Biochemist: The target is the ribosomal protein/NADH dehydrogenase domain-containing protein of Theileria orientalis: MIHPRRLDRIIHASPLSLKYISKVTLRFSNENKLAKSFVRDYFPLMAHENPHIQFHNKCVENKPEHCVIHLEDGSSRVFNLRFYLYPQQLMQRILDLNDD

The starting nanobody, numbered sequentially along its chain, is: QVQLVESGGGLVQAGGSLRLSCAASGRTSSIYLMGWFRQAQGKEREFVATILVGYDDTYYTNSVKGRFTISRDDATNTVYLQMNSLKPEDTAIYYCAARKGFPEISTSDPSEVDYWGQGTQVTVSS

Predicted structure:
């Protein structure tokens, strides 16, 4: 279960520190409301105070939808968008990568 | 349940090329990542190139970008690694790798690999 108050505190308390991320790529269909909401609401928050991050999104049809987080150490993590109900869940997973 | 068979290794001079193949057989329907890792003598197994199955997305370690190309034939469940401009530091045993499941995948973490091939030796002489 997601704790909405914790997620709200993350997105409103302070600028995000994302030095570990080099690029974010999102591929989704025009009907994917979660992905559209993530781009609208979280790309600006991630970009704020993190000018090093490149952001790409592509609208795809009849193809798998995913988010790729490219890390500064050269590794990447790929998230299957079908496993998320809320964009906050995806953002929390991206923030969790900082522990590694 | 899944068997990975590599081929195409050998001895080549620096600046030369080799093409590795890896055929997957068995219960392959849940495989979402395939690719290549390598292990030089005395070193840990490292990521070389991976491809998401069912997607066009490819990932490369920095030292091979622009020289190596990974591709996949969906009809035969075969992954290829075209290795150009080979250098002595590319000398290693190259292992085919496959990962099941896809809620979340590391493109480069060998600890997440579910199936390994037996490996094929690539030796690049100066």

How does it sit?

Structural biologist: Every structure here is computed, and every verdict on binding comes from prediction, not measurement. In CDR3, P103, I105 and T107 pair their backbones with the target strand at N80, V78 and S76, while E104 forms salt bridges with target R77 and R93. In CDR2, Y55 rests on target P64 and H66, and D57 pairs with target R27.

Biochemist: What do L52S in CDR2 and T107H in CDR3 do?

Structural biologist: Predicted binding is reduced. L52 lay against target V78, and T107 hydrogen-bonded to target S76. The mutant has no reliable placement, so its contacts are unknown.

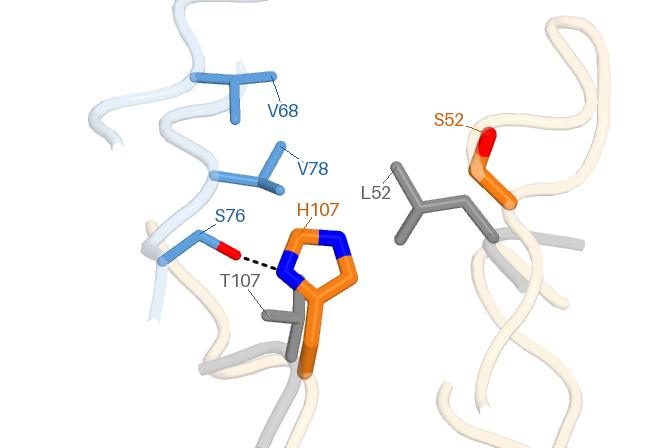
L52S and T107H near target S76 and V78, with old side chains gray, new ones orange and target residues blue. Here and below, any dashes link polar atoms that lie close in one sampled model; the discussion ignores those that don't recur across predictions.

Biochemist: And F102Y, I105Y and T107L, all in CDR3?

Structural biologist: That is a poorer predicted binder. Y105 and L107 keep the backbone pairing and add packing on target V78, but leucine lacks threonine's hydroxyl for bonding to target S76. Y102 only grazes the target, where F102 covered V78 through N80. Either loss might outweigh the new packing.

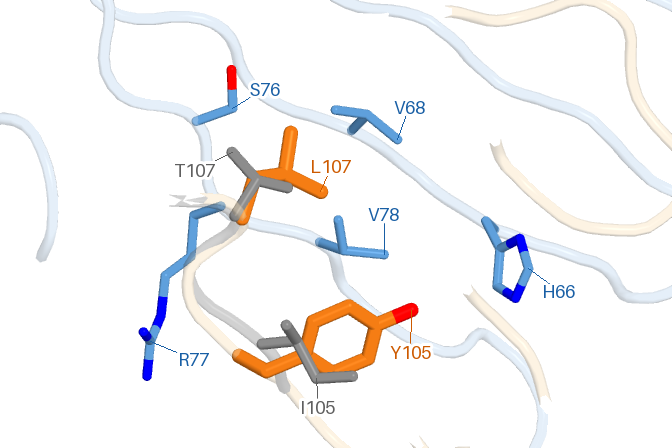
T107L and I105Y beside target S76, R77 and V78.

Biochemist: What about Y55W, F102L and S108T?

Structural biologist: Predicted binding is reduced. Both aromatics had packed against the target, while S108 in CDR3 merely brushed target S75. The mutant's position is uncertain, so I cannot single out a change.

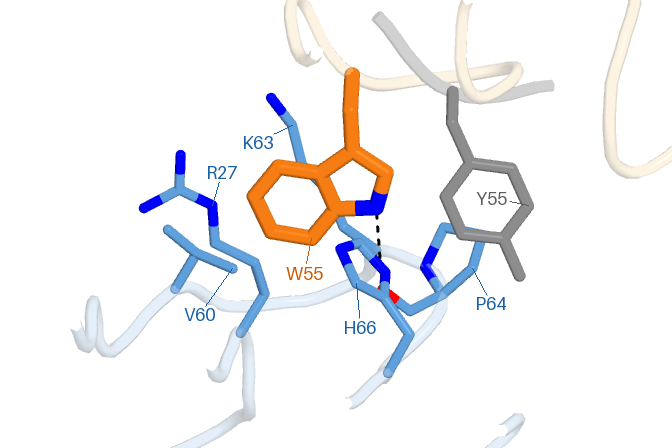
Y55W near target K63, P64 and H66.

Biochemist: Suppose we take D57F with I105F?

Structural biologist: The pair makes a poorer predicted binder. No dependable pose emerges, but phenylalanine cannot replace D57's salt bridge to target R27. I105 bonded through its backbone, so that change is harder to interpret.

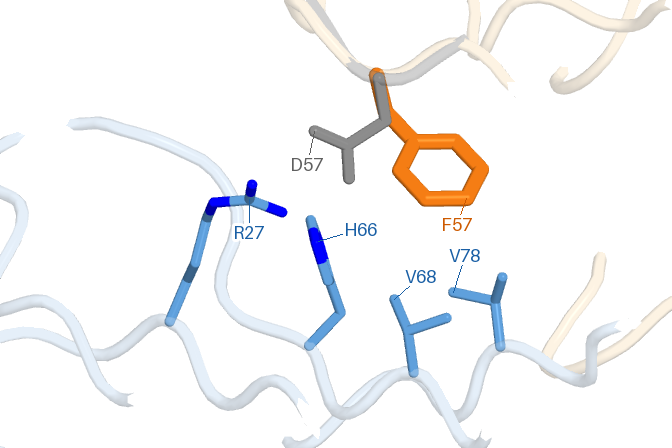
D57F, laid onto the earlier design's pose, near target R27 and V68.

Biochemist: How do P103G, S106Q and T107D fare?

Structural biologist: They reduce predicted binding. These CDR3 positions lay against target F83, R77 and S76, respectively. The new arrangement is unresolved, though glycine might loosen a loop that proline stiffened.

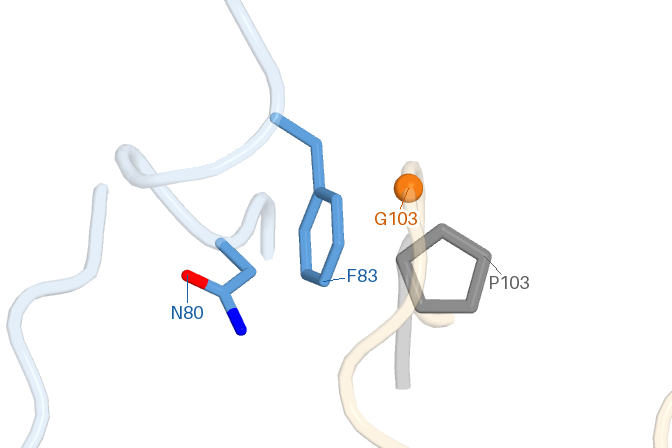
P103G beside target N80 and F83.

Biochemist: And F102I, I105V and S106T?

Structural biologist: This mutant is a poorer predicted binder. The changes look mild, but remove the ring that lay along target V78 through N80 and add branching beside target R77. Without a trustworthy pose, the cause stays open.

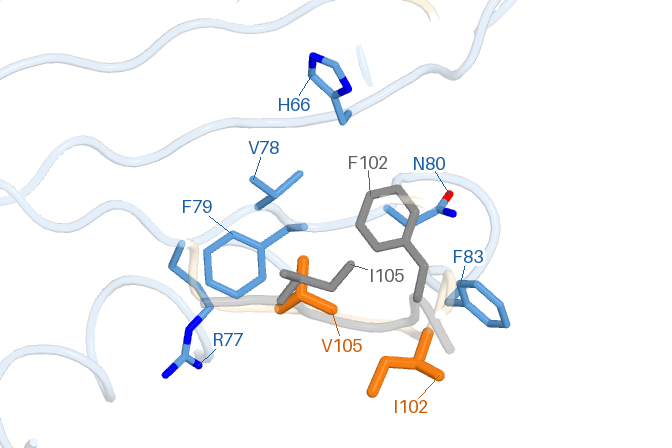
F102I and I105V along target R77 through N80.

Biochemist: What happens with Y55F and S106Y?

Structural biologist: Predicted binding is greatly reduced, and the model cannot place the mutant reliably. Position 55 keeps the ring that met target P64 and H66, whereas a bulky tyrosine replaces the small serine against target R77. Crowding there is one possibility.

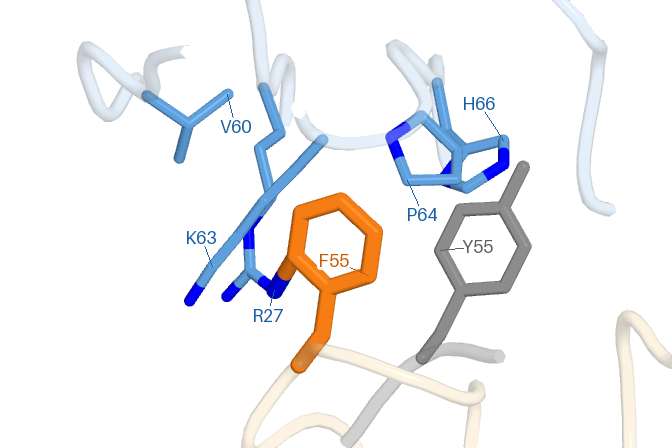
Y55F near target K63, P64 and H66.

Biochemist: And Y55K alone?

Structural biologist: It is a far poorer predicted binder, with no settled pose. Lysine removes the ring from target P64 and H66 and may bring positive charge near target K63. I infer that this patch prefers an aromatic.

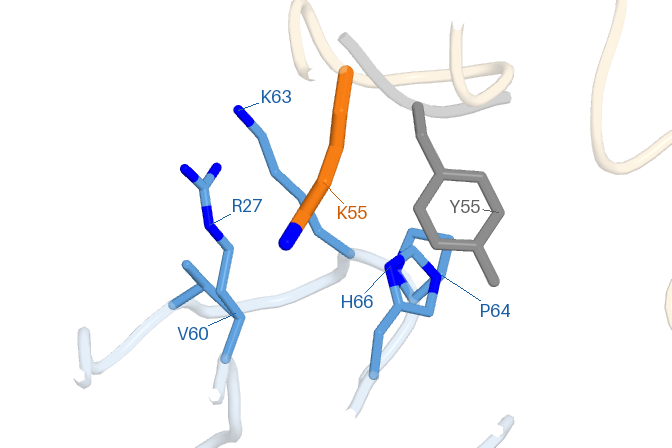
Y55K near target R27, K63 and H66.

Biochemist: What of L52M, Y55I and D57E, all in CDR2?

Structural biologist: Predicted binding is reduced. The originals met target V78, P64, H66 and R27, and the new contacts are uncertain. Hydrophobicity and charge are broadly preserved, so shape may matter too.

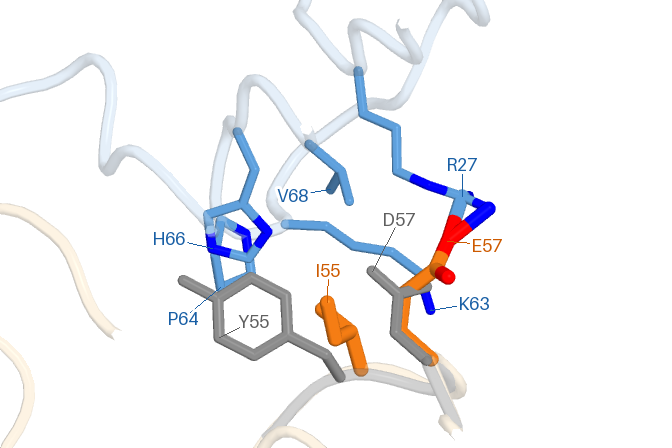
Y55I and D57E near target R27, P64 and H66.

Biochemist: How about Y59D in CDR2 with S106T?

Structural biologist: Predicted binding is improved, making this the current lead. Y59 leaned on target V68 and S76. Aspartate instead nestles against target G74 and S75 and hydrogen-bonds to both backbone and side chain of S76, which seems to suit this polar edge. T106 adds a hydrogen bond to target R77, although binder E112 loses its salt bridge there. Framework F47 now reaches target G74.

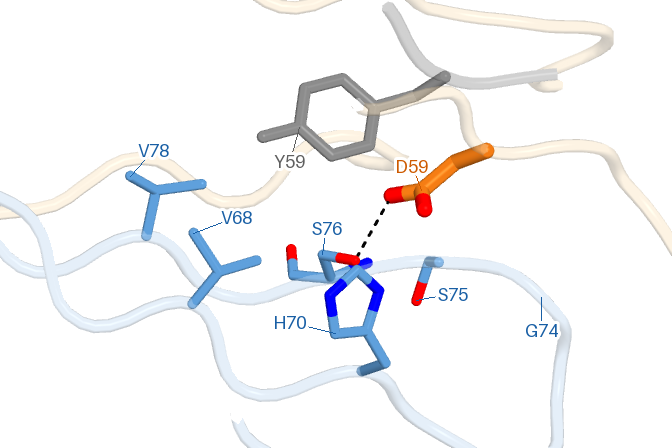
Y59D beside target G74, S75 and S76.

Biochemist: From there, what do D59Y and T107S give?

Structural biologist: A much poorer predicted binder, without a credible pose. Both original residues hydrogen-bonded to target S76, so restoring tyrosine and trimming threonine's methyl may undermine the same anchor.

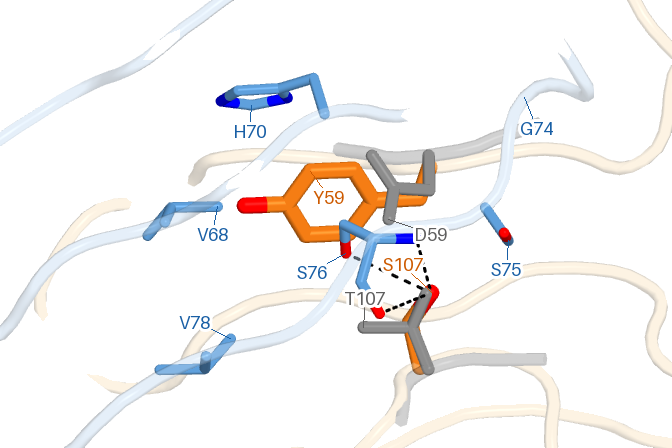
D59Y and T107S around target S76.

Biochemist: And D57W by itself?

Structural biologist: Predicted binding is sharply reduced. Tryptophan gives up the charge that paired with target R27 and may be too large, though the mutant's placement is too doubtful to tell.

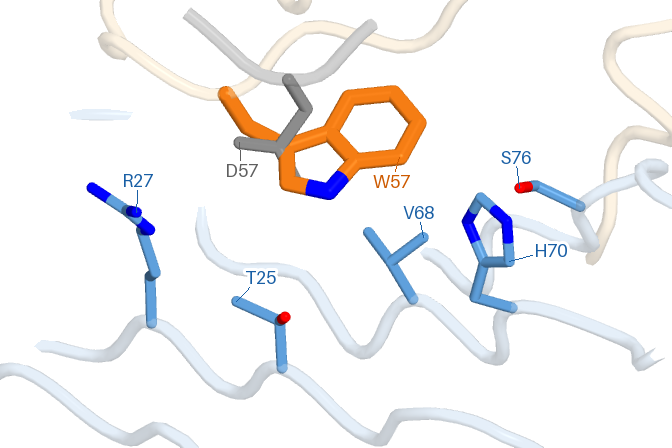
D57W near target T25, R27 and V68.

Biochemist: What about Y32D in CDR1, with D59P and E104D?

Structural biologist: Together they make a poorer predicted binder. Position 32 loses its packing on target P64, and P59 touches target S76 without hydrogen-bonding. D104 retains both salt bridges, so I suspect the other two changes more.

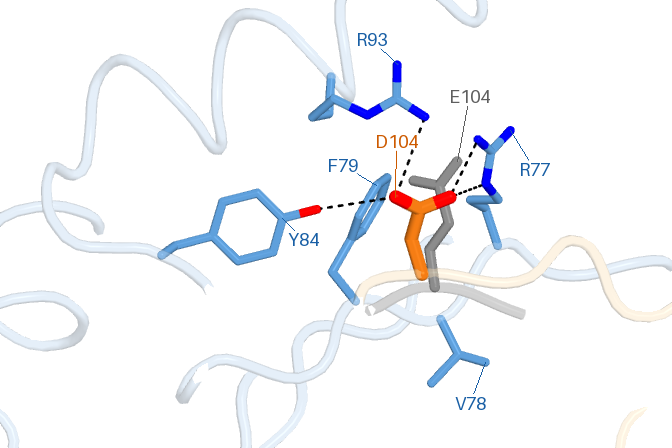
E104D near target R77, F79 and R93.

Biochemist: And D57S?

Structural biologist: Predicted binding is reduced. The salt bridge to target R27 becomes a hydrogen bond, suggesting that polarity alone does not replace the negative charge.

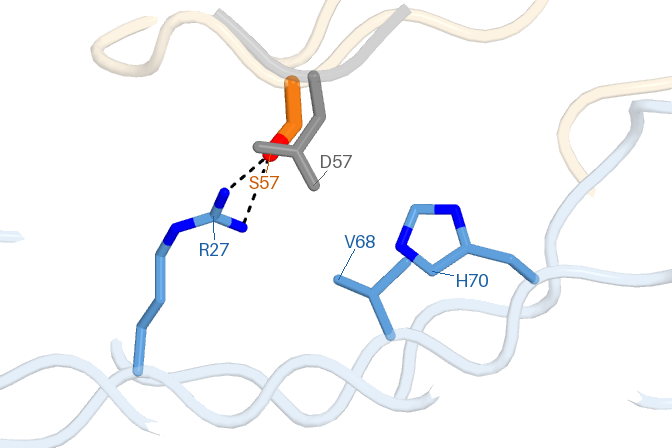
D57S near target R27 and V68.

Biochemist: What does reverting with T106S do?

Structural biologist: It gives a better predicted binder, now the current lead. Serine still packs on target R77 but loses the hydrogen bond. Elsewhere, binder Y32 gains a hydrogen bond to target H66 and binder L52 leaves target V78. These contacts do not clearly explain the gain. Only Y59D now differs from the start, so it accounts for the progress so far.

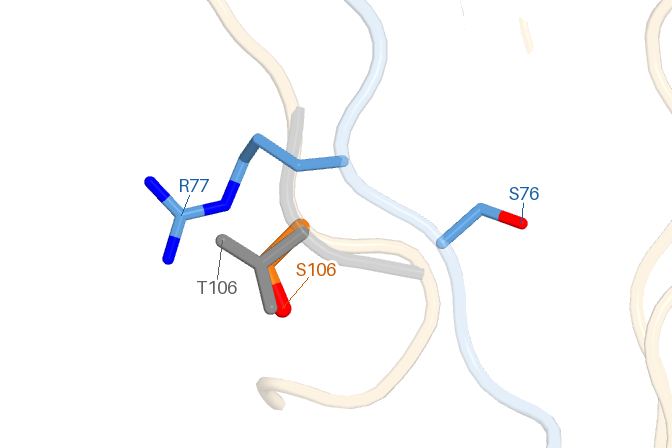
T106S beside target S76 and R77.

Biochemist: How does F102N compare?

Structural biologist: Predicted binding is essentially unchanged, and the current lead stays. Here F102 only skims target N80 and F83, as does asparagine, so the ring seems dispensable in this pose. Binder Y32 loses its bond to target H66 at no evident cost.

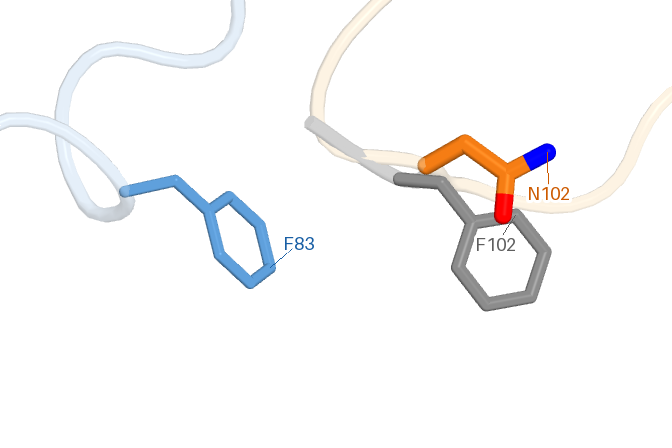
F102N near target F83.

Biochemist: And P103T with E104K?

Structural biologist: That mutant is a far poorer predicted binder. T103 keeps proline's contacts with target N80 and F83. K104, however, forfeits both salt bridges and puts positive charge beside target R77, making the charge reversal the likely cause.

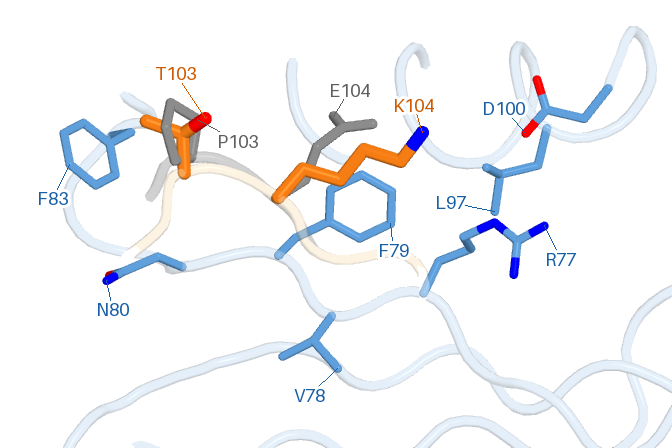
E104K and P103T near target R77, N80 and F83.

Biochemist: What about S29D in CDR1, with Y55F and P103R?

Structural biologist: Predicted binding is improved, and this becomes the current lead. Position 29 has no lasting target contact before or after. F55 loses tyrosine's hydrogen bond to target P64 but keeps its packing. R103 preserves proline's contacts and adds a hydrogen bond to target F83's backbone. Binder E104 also gains one to target Y84, and binder Y32 reaches target V78. No change can take sole credit, but Y55F is evidently tolerated here.

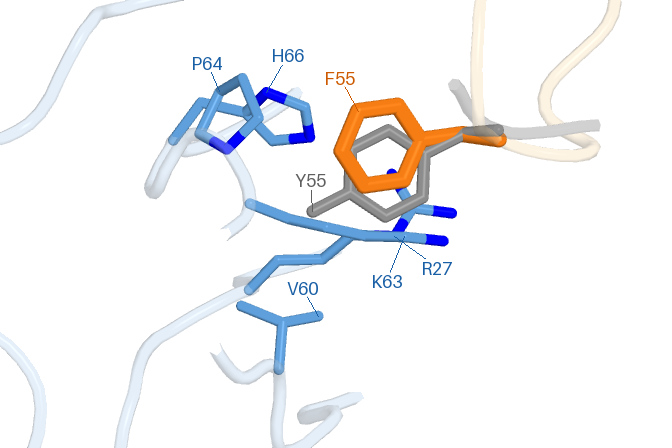
Y55F against target R27, K63, P64 and H66.

Biochemist: Which design is best overall?

Structural biologist: That one, carrying S29D, Y55F, Y59D and P103R. It is a far better predicted binder than the start, with a confidently modelled interface: QVQLVESGGGLVQAGGSLRLSCAASGRTDSIYLMGWFRQAQGKEREFVATILVGFDDTDYTNSVKGRFTISRDDATNTVYLQMNSLKPEDTAIYYCAARKGFREISTSDPSEVDYWGQGTQVTVSS

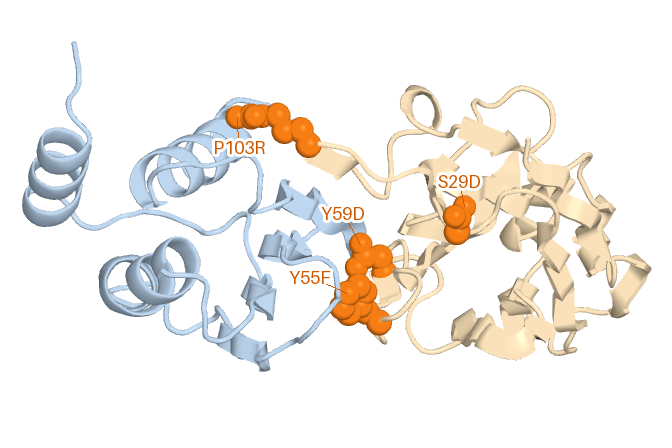
The final complex, with target pale blue, binder pale orange and side chains that differ from the start as orange spheres.

Biochemist: So what does this target want?

Structural biologist: The predictions favor a CDR3 whose backbone pairs with target S76, V78 and N80 through positions 107, 105 and 103. They favor acids at binder 57, facing target R27, and 104, facing target R77 and R93. Around target S76, they prefer aspartate at binder 59 and probably threonine at 107. Binder 55 suits phenylalanine or tyrosine over target P64 and H66, binder 106 suits serine, and arginine fits at 103. They disfavor lysine at 55 or 104, losing the charge at 57 and, less certainly, bulk at 106.